The target is an anti-sigma factor from Microvirga aerophila.

Target sequence: MLGFLLGWSVRNFDIPPLGASAQVRALKHDATSAHRLLAAGGLASAFLTAEEAQLQRWVQRRVGGSFKIPDLSEFGMRFMGGQILPYKQDNAVALLLYRDDKGGRVTVYLRAGEHGQTRLHSARLDDTLVFYWLDSRCGYVVAAAPDLERLSNIAKAVYDYFERPSDDGARL

Starting nanobody, numbered sequentially along its chain: QVQLQESGGGLVQAGGSLRLSCAASGSVFSIAVVTWYRQAPGKQREWVATMLSDGSTSYASSVEGRFTLSRDNAKNTVYLQMNSLKPEDTAVYYCNLFLDWDSYWGQGTQVTVSS

The predicted pose of the binder on its target:
Amino acid sequence: MLGFLLGWSVRNFDIPPLGASAQVRALKHDATSAHRLLAAGGLASAFLTAEEAQLQRWVQRRVGGSFKIPDLSEFGMRFMGGQILPYKQDNAVALLLYRDDKGGRVTVYLRAGEHGQTRLHSARLDDTLVFYWLDSRCGYVVAAAPDLERLSNIAKAVYDYFERPSDDGARL
Amino acid sequence: QVQLQESGGGLVQAGGSLRLSCAASGSVFSIAVVTWYRQAPGKQREWVATMLSDGSTSYASSVEGRFTLSRDNAKNTVYLQMNSLKPEDTAVYYCNLFLDWDSYWGQGTQVTVSS
């Protein structure tokens, strides 16, 4: 505090926007809350729709390009349904729920309108492990029970779907 | 291209302590997942402890309460403090770094706990 207050001036204008750190913190907390609600099952699970084509069109409108619901069947994960929710003025959240045969659940939380580019991050909030990142258009969180190796592989597949989407067969 | 170097292993009597270090060639620990594994002769590799990029930690039940992870981002090093060591803790300890979808391994450091 003391001597560094004298160096306050011009260097303080190089400090990254405070909103970026708060944005990332909110992303992982909101996605964790959604995961816990959906992982509890029951009425929360009934909220999700299983109409995959409509969900895909909703997400495509928000993020552009050819979007498909990530196929996680190689991990034994079956898509159970999803929902689009409003998030602040003109933005939206897509929630996707997957389940394996042992009752394990994975949620994918996509929040449109995020501005940033991050490397891969990980966090644990209580009993939930998350991998998350931002690209130029969206924030992404993949959440599940704490199984690091399994979730890292699933999150990689999700990352590849969103960062290199399987589209209509562009030949290059 | 991340290089890892483990150190701090050695011979110690039961009830003693050691501190293992995993040093990286770059400033990566604020965005990496660091995991310690161990492998005793004739046994499969066993998970010991993990630190996520946010600094949160988790431990195998066999070591919880005795082992503590910490990191020093300025020195690009993660530490495993091992207290109340038992003969069953004898193993080669490996540091694994998961960074941007790639895994990097150290060479391992031997820990031997005599009864």
């Amino acid at each position: 505090m003391l001597g560094f207050l004298l160096g306050w001036s011009v260097r303080n204008f190089d400090i990254p926007p405070l909103g970026a750190s708060a944005q990332v913190r909110a992303l992982k907390h909101d996605a964790t809350s959604a995961h816990r609600l959906l992982a509890a099952g029951g009425l929360a699970s009934a909220f999700l729709t299983a109409e995959e084509a409509q969900l895909q069109r909703w997400v495509q409108r928000r993020v552009g390009g050819s979007f498909k619901i990530p196929d996680l069947s190689e991990f034994g994960m079956r898509f159970m349904g999803g929902q689009i929710l409003p998030y602040k003025q003109d933005n939206a959240v897509a929630l996707l729920l997957y389940r394996d045969d042992k009752g394990g659940r994975v949620t994918v939380y996509l929040r449109a309108g995020e501005h940033g580019q991050t490397r891969l991050h990980s966090a644990r909030l209580d009993d939930t492990l998350v991998f998350y990142w931002l690209d130029s258009r969206c924030g992404y969180v993949v959440a599940a029970a704490p199984d690091l190796e399994r979730l890292s592989n699933i999150a990689k597949a999700v990352y590849d779907y969103f960062e290199r989407p399987s589209d209509d067969g562009a030949r290059l | 291209q991340v290089q890892l170097q483990e150190s701090g292993g050695g011979l110690v009597q039961a009830g003693g302590s050691l501190r293992l270090s995993c040093a990286a060639s770059g400033s990566v620990f604020s965005i990496a997942v660091v995991t310690w594994y161990r492998q005793a002769p004739g046994k499969q590799r066993e998970w010991v402890a993990t630190m996520l990029s946010d600094g949160s930690t988790s431990y195998a039940s066999s070591v919880e309460g005795r082992f503590t992870l910490s990191r020093d981002n300025a020195k690009n090093t993660v530490y495993l403090q091992m207290n109340s060591l038992k003969p069953e803790d004898t193993a080669v300890y490996y540091c694994n770094l998961f960074l941007d979808w790639d895994s990097y391994w150290g060479q391992g450091t031997q820990v031997t706990v005599s009864s």

The structures and binding outcomes here are all computed predictions, with no measured affinities behind them.

What does p.Thr50Ile do in the binder's CDR2? It is predicted to weaken binding. Threonine only grazes the target's Leu148, whereas isoleucine rests against it, and the binder's Ser58 gains a hydrogen bond to target Arg124. These gains leave the setback unexplained, and the starting design remains the current lead.

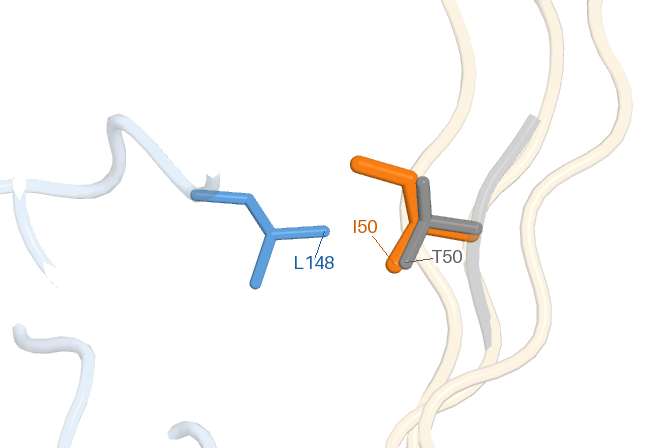
The replacement p.Thr50Ile beside Leu148, with the old side chain gray, the new one orange and target residues blue. The close-ups each come from a single predicted structure, whose polar contacts are dashed; the description keeps to bonds found in a majority of the models.

How does p.Ser53Leu fare in the same loop? The variant is expected to be a much weaker binder, with no reliable placement on the target. Ser53 hydrogen-bonds to target Ser122 through both its backbone and its hydroxyl. Leucine adds bulk and removes the hydroxyl, probably disrupting that pairing.

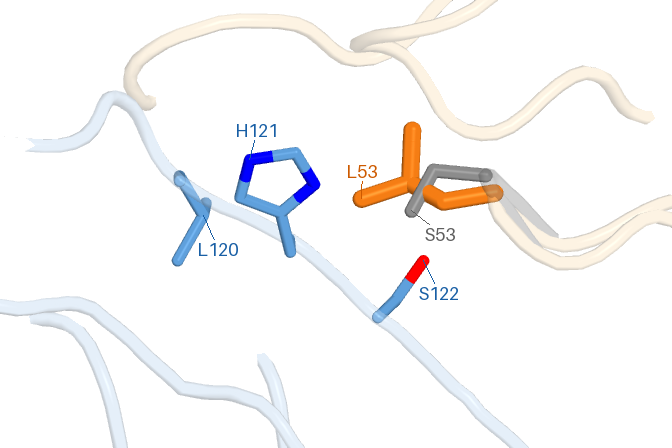
The p.Ser53Leu variant laid onto the earlier pose, near target Leu120, His121 and Ser122.

What about p.Ser30Ala in CDR1 with p.Leu99Phe in CDR3? The pair underperforms badly in silico, and its position is uncertain. Ser30 only brushes target His121, and Leu99 target Arg119, so lost contacts explain little, and neither replacement can be singled out.

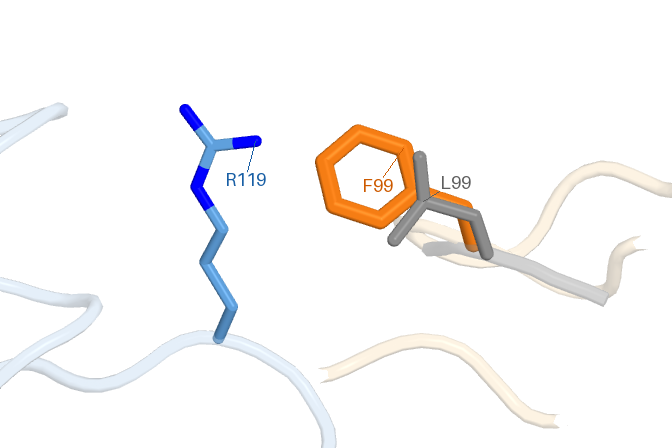
The replacement p.Leu99Phe beside target Arg119.

What happens with p.Asp100Tyr in CDR3? Predicted binding weakens sharply, and no dependable pose emerges. Asp100 forms a salt bridge with the target's Arg119. Tyrosine is larger and neutral, so losing the charge pair is a likely cause.

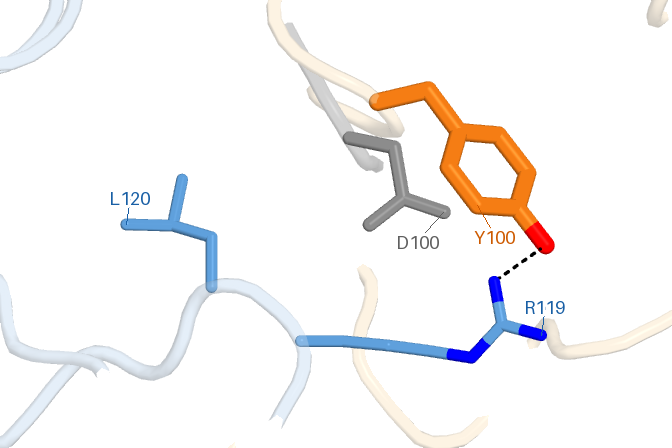
The replacement p.Asp100Tyr near target Arg119 and Leu120.

And if p.Asp100Leu comes with p.Trp101Gln? A far weaker binder is expected, again without a settled position. Leucine cannot form the salt bridge, and glutamine lacks the broad ring that Trp101 lays across target Leu120, Ala155, Lys156 and Tyr159. Either loss could matter.

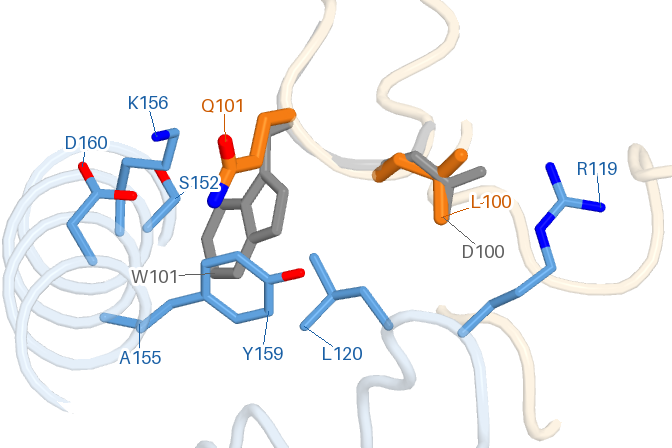
The variant with p.Asp100Leu and p.Trp101Gln laid onto the earlier pose, near target Arg119, Leu120, Ala155, Lys156 and Tyr159.

Where does p.Leu52Trp in CDR2, combined with p.Asp100Thr, take us? It underperforms heavily in silico, with no trustworthy placement. Leu52 lies against target Ser122, Ala123, Arg124 and Leu129, where tryptophan would need more room. Threonine gives up the charge that pairs with Arg119. This round alone cannot separate the effects.

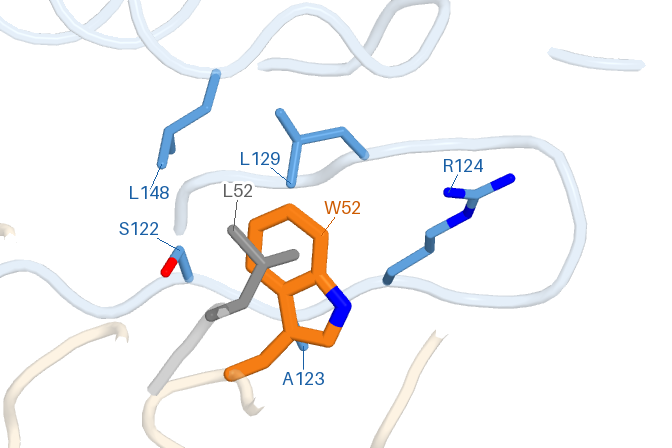
The replacement p.Leu52Trp among target Ser122, Ala123, Arg124, Leu129 and Leu148.

How do p.Ile31Thr and p.Val33Pro play out in CDR1? Together they are predicted to weaken binding greatly, leaving the pose in doubt. Ile31 leans on target Arg119, and Val33 on target Leu148. Threonine offers less nonpolar surface and proline constrains the backbone, so either might unsettle the loop.

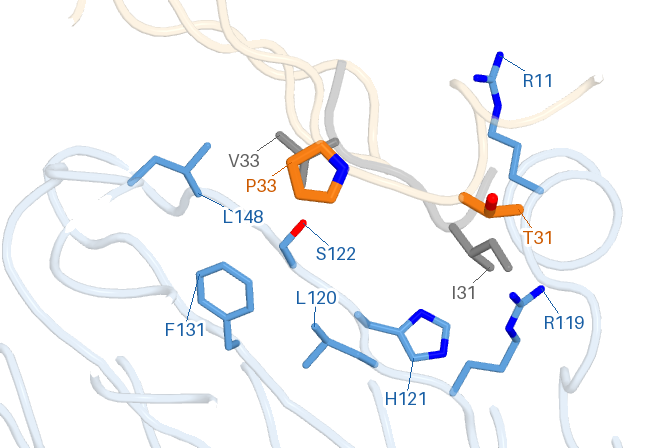
The replacements p.Ile31Thr and p.Val33Pro, with target residues including Arg119, His121, Phe131 and Leu148.

What comes of p.Phe98Gln in CDR3? We expect a weaker binder. The phenyl ring sits against target Phe131 and Ser152, while glutamine merely skims Ser152. The binder's Leu99 settles against Arg119, but its Val33 loses Leu148. The aromatic partner Phe131 seems to suit a ring better than a flexible amide.

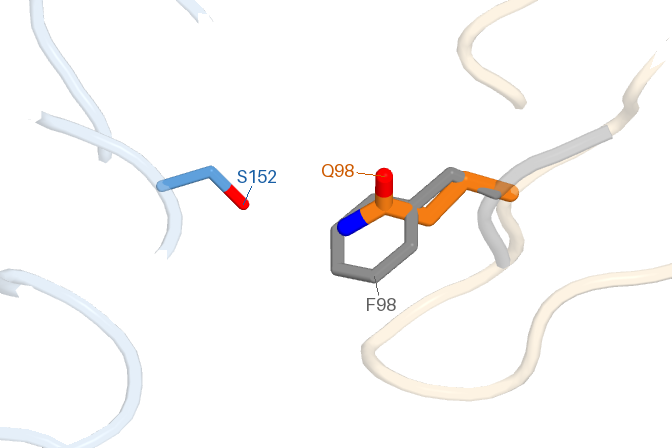
The replacement p.Phe98Gln near target Ser152, with the old binder laid onto the new pose.

Next door, what is the effect of p.Leu99Arg? It underperforms in silico. Leucine has only a glancing contact with target Arg119, and the new arginine brings a like charge close to it. Repulsion plausibly outweighs the contact that the binder's Thr50 gains with Leu148.

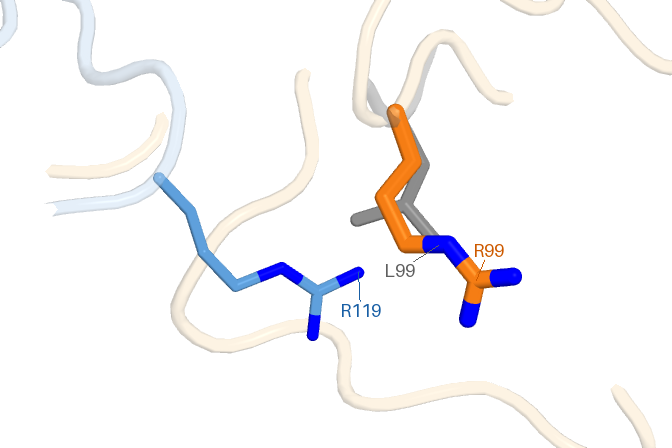
The replacement p.Leu99Arg beside target Arg119.

Suppose p.Ser30Asp accompanies p.Ser53Leu: what then? Binding is predicted to weaken severely, and the nanobody cannot be placed reliably. Ser30 makes only slight contact with target His121, whereas the Ser53 hydroxyl bonds to Ser122. Since p.Ser53Leu alone causes a large predicted drop, we learn little about the aspartate.

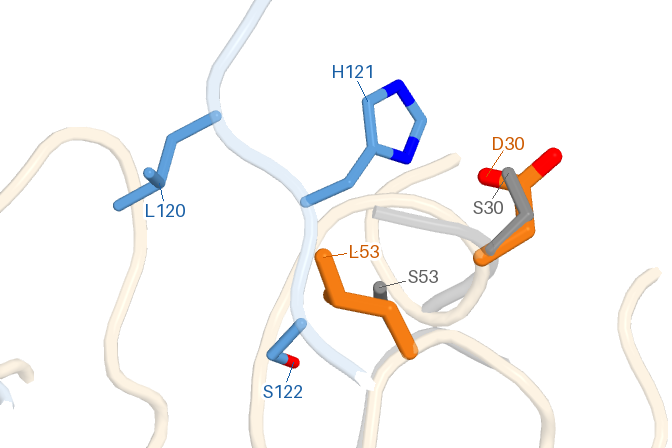
The variant with p.Ser30Asp and p.Ser53Leu laid onto the earlier pose, near target Leu120, His121 and Ser122.

How does a polar replacement, p.Ser53Glu, compare? It is expected to be a far weaker binder than the current lead, with an uncertain pose. Glutamate can accept hydrogen bonds, but it is longer, charged and unable to donate as a hydroxyl does. The pairing with target Ser122 apparently needs more than polarity.

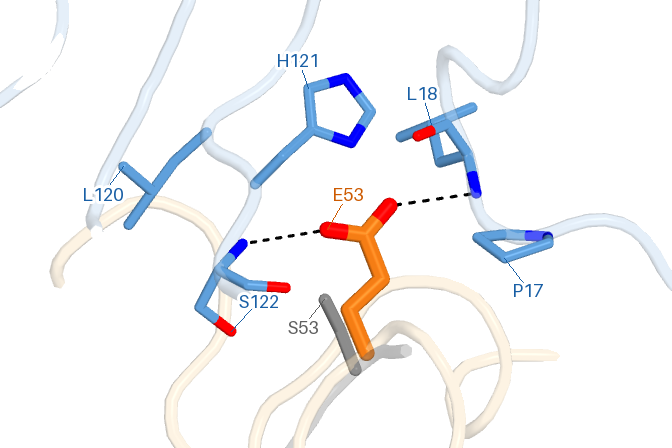
The replacement p.Ser53Glu near target Pro17, Leu18, Leu120, His121 and Ser122.

What if CDR3 exchanges rings, through p.Phe98Tyr and p.Trp101Phe? The combination underperforms in silico and lacks a dependable placement. Tyrosine adds a hydroxyl where Phe98 meets target Phe131, and phenylalanine offers less surface than Trp101 to the target helix bearing Ala155, Lys156 and Tyr159. Staying aromatic seems insufficient, though either change could be responsible.

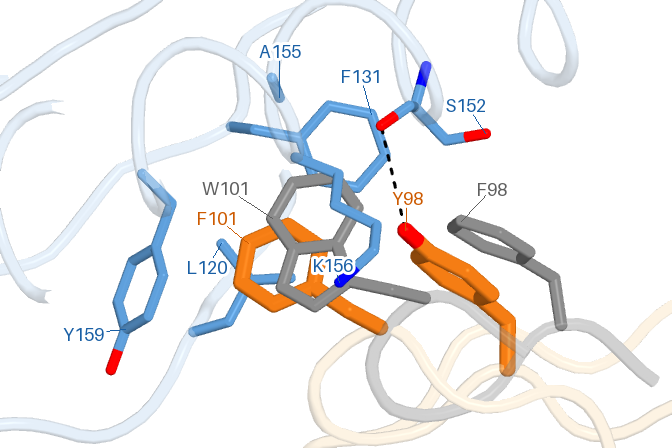
The replacements p.Phe98Tyr and p.Trp101Phe among target Leu120, Phe131, Ser152, Ala155, Lys156 and Tyr159.

What does p.Leu52Trp do by itself? Predicted binding is essentially unchanged, and the current lead stays. Tryptophan keeps target Ala123, Arg124 and Leu129, trading Ser122 for Leu148. The binder's Val28 reaches Arg119 and its Asp54 forms a salt bridge with target Lys28, but Val33 loses Leu148 and Ser53 rearranges its bonds to Ser122. Gains and losses appear to cancel, which points to p.Asp100Thr as the likelier problem in the earlier pair.

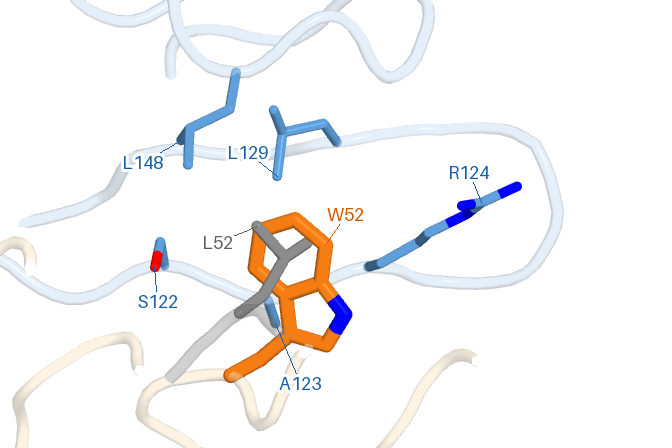
The replacement p.Leu52Trp near target Ser122, Ala123, Arg124, Leu129 and Leu148.

Back in the binder's position 50, what of p.Thr50His? It outperforms in silico and becomes the current lead. Histidine rests on the Leu148 that threonine only grazes, Ser58 bonds to target Arg124, and Trp101 now reaches target Trp133. Isoleucine also gains the Leu148 and Arg124 contacts, so those cannot be the whole explanation. The flat, polar ring or the added Trp133 contact may make the difference.

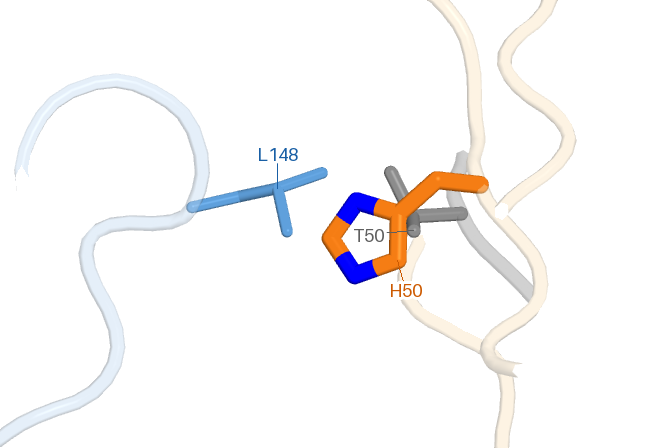
The replacement p.Thr50His beside target Leu148.

With His50 in place, how does p.Ile31Trp fare? It is predicted to strengthen binding and is carried forward. In the current lead, Ile31 meets target Arg119 and His121, while tryptophan keeps only Arg119. An indole ring can lie favorably against arginine's flat, charged end, so the quality of that contact may compensate.

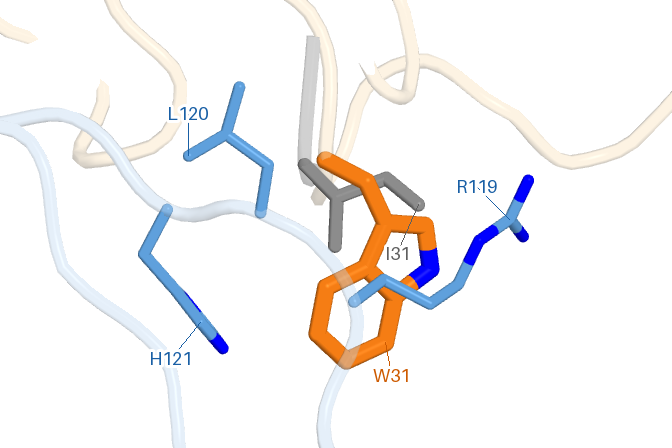
The replacement p.Ile31Trp near target Arg119, Leu120 and His121.

What follows from p.Leu52Ser? A much weaker binder is expected. Serine keeps target Ala123 and hydrogen-bonds to the Arg124 backbone, but gives up leucine's packing with Ser122, Arg124 and Leu129. The nanobody shifts: its Trp47 and His50 meet Arg124, Val33 and His50 leave Leu148, and Ser53 trades a bond to Ser122 for one to His121. Since tryptophan is tolerated here, nonpolar bulk probably holds the loop in place.

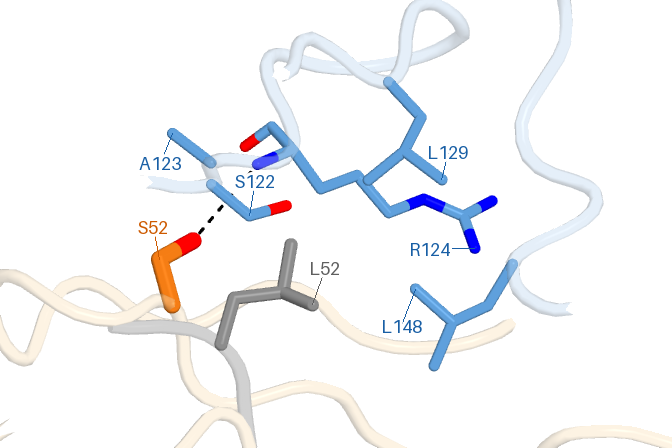
The replacement p.Leu52Ser near target Ser122, Ala123, Arg124, Leu129 and Leu148.

How about p.Ser30Asp with p.Ser103Lys in CDR3? The pair outperforms in silico and joins the current lead. Neither serine has a steady contact in the preceding design. Asp30 now brushes target His121, and Lys103 grazes target Ser152 and Asn153. Such light contacts hardly explain the gain, and neither replacement can claim it alone.

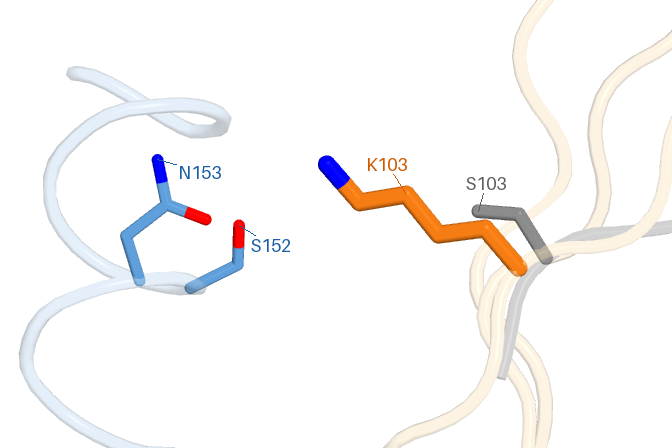
The replacement p.Ser103Lys near target Ser152 and Asn153.

What do p.Leu52Asp and p.Phe98Arg do together? They are predicted to weaken binding drastically, with no reliable pose, and are not kept. Leu52 covers target Ser122 through Arg124 and Leu129, while Phe98 by now meets Leu120, Phe131 and Ser152. Burying charges at these sites is probably costly, though their shares are unknown.

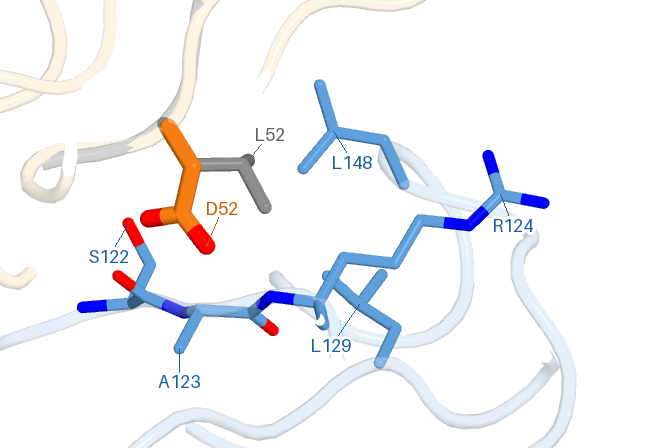
The p.Leu52Asp variant laid onto the earlier pose, near target Ser122, Ala123, Arg124, Leu129 and Leu148.

The best design overall carries p.Ser30Asp, p.Ile31Trp, p.Thr50His and p.Ser103Lys. It is expected to be a much stronger binder than the start, and its interface is modelled with confidence.

Final sequence: QVQLQESGGGLVQAGGSLRLSCAASGSVFDWAVVTWYRQAPGKQREWVAHMLSDGSTSYASSVEGRFTLSRDNAKNTVYLQMNSLKPEDTAVYYCNLFLDWDKYWGQGTQVTVSS

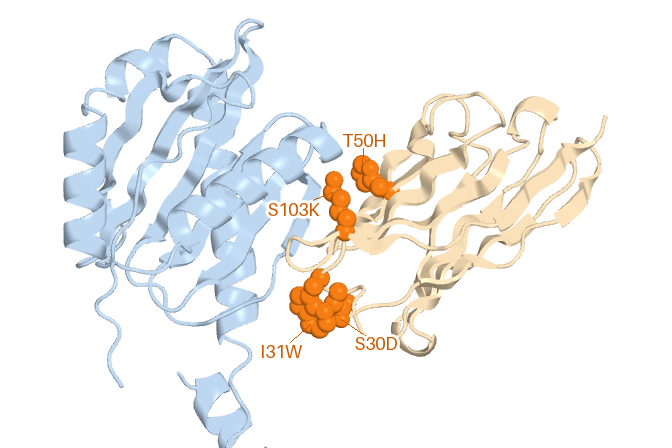
The whole final complex, with the target pale blue, the binder pale orange and side chains that differ from the start as orange spheres.

So what does this target want? Along its strand from Ser122 to Arg124, the predictions favor a bulky nonpolar side chain at binder position 52, a small serine at 53, and hydrogen bonds from the Asp54 backbone and Ser58. At target Arg119, they favor an aspartate at 100 and a tryptophan at 31. Over the helix and neighboring strands, they favor Phe98 against Phe131, Trp101 spanning Leu120, Trp133, Ala155, Lys156 and Tyr159, and Val33 and His50 against Leu148. Asp30 and Lys103 are supported only as a pair.

The predictions argue against longer side chains at 53, losing the acid at 100, a positive charge at 99, isoleucine at 50, and small or polar substitutes for the packing residues at 52 and 98.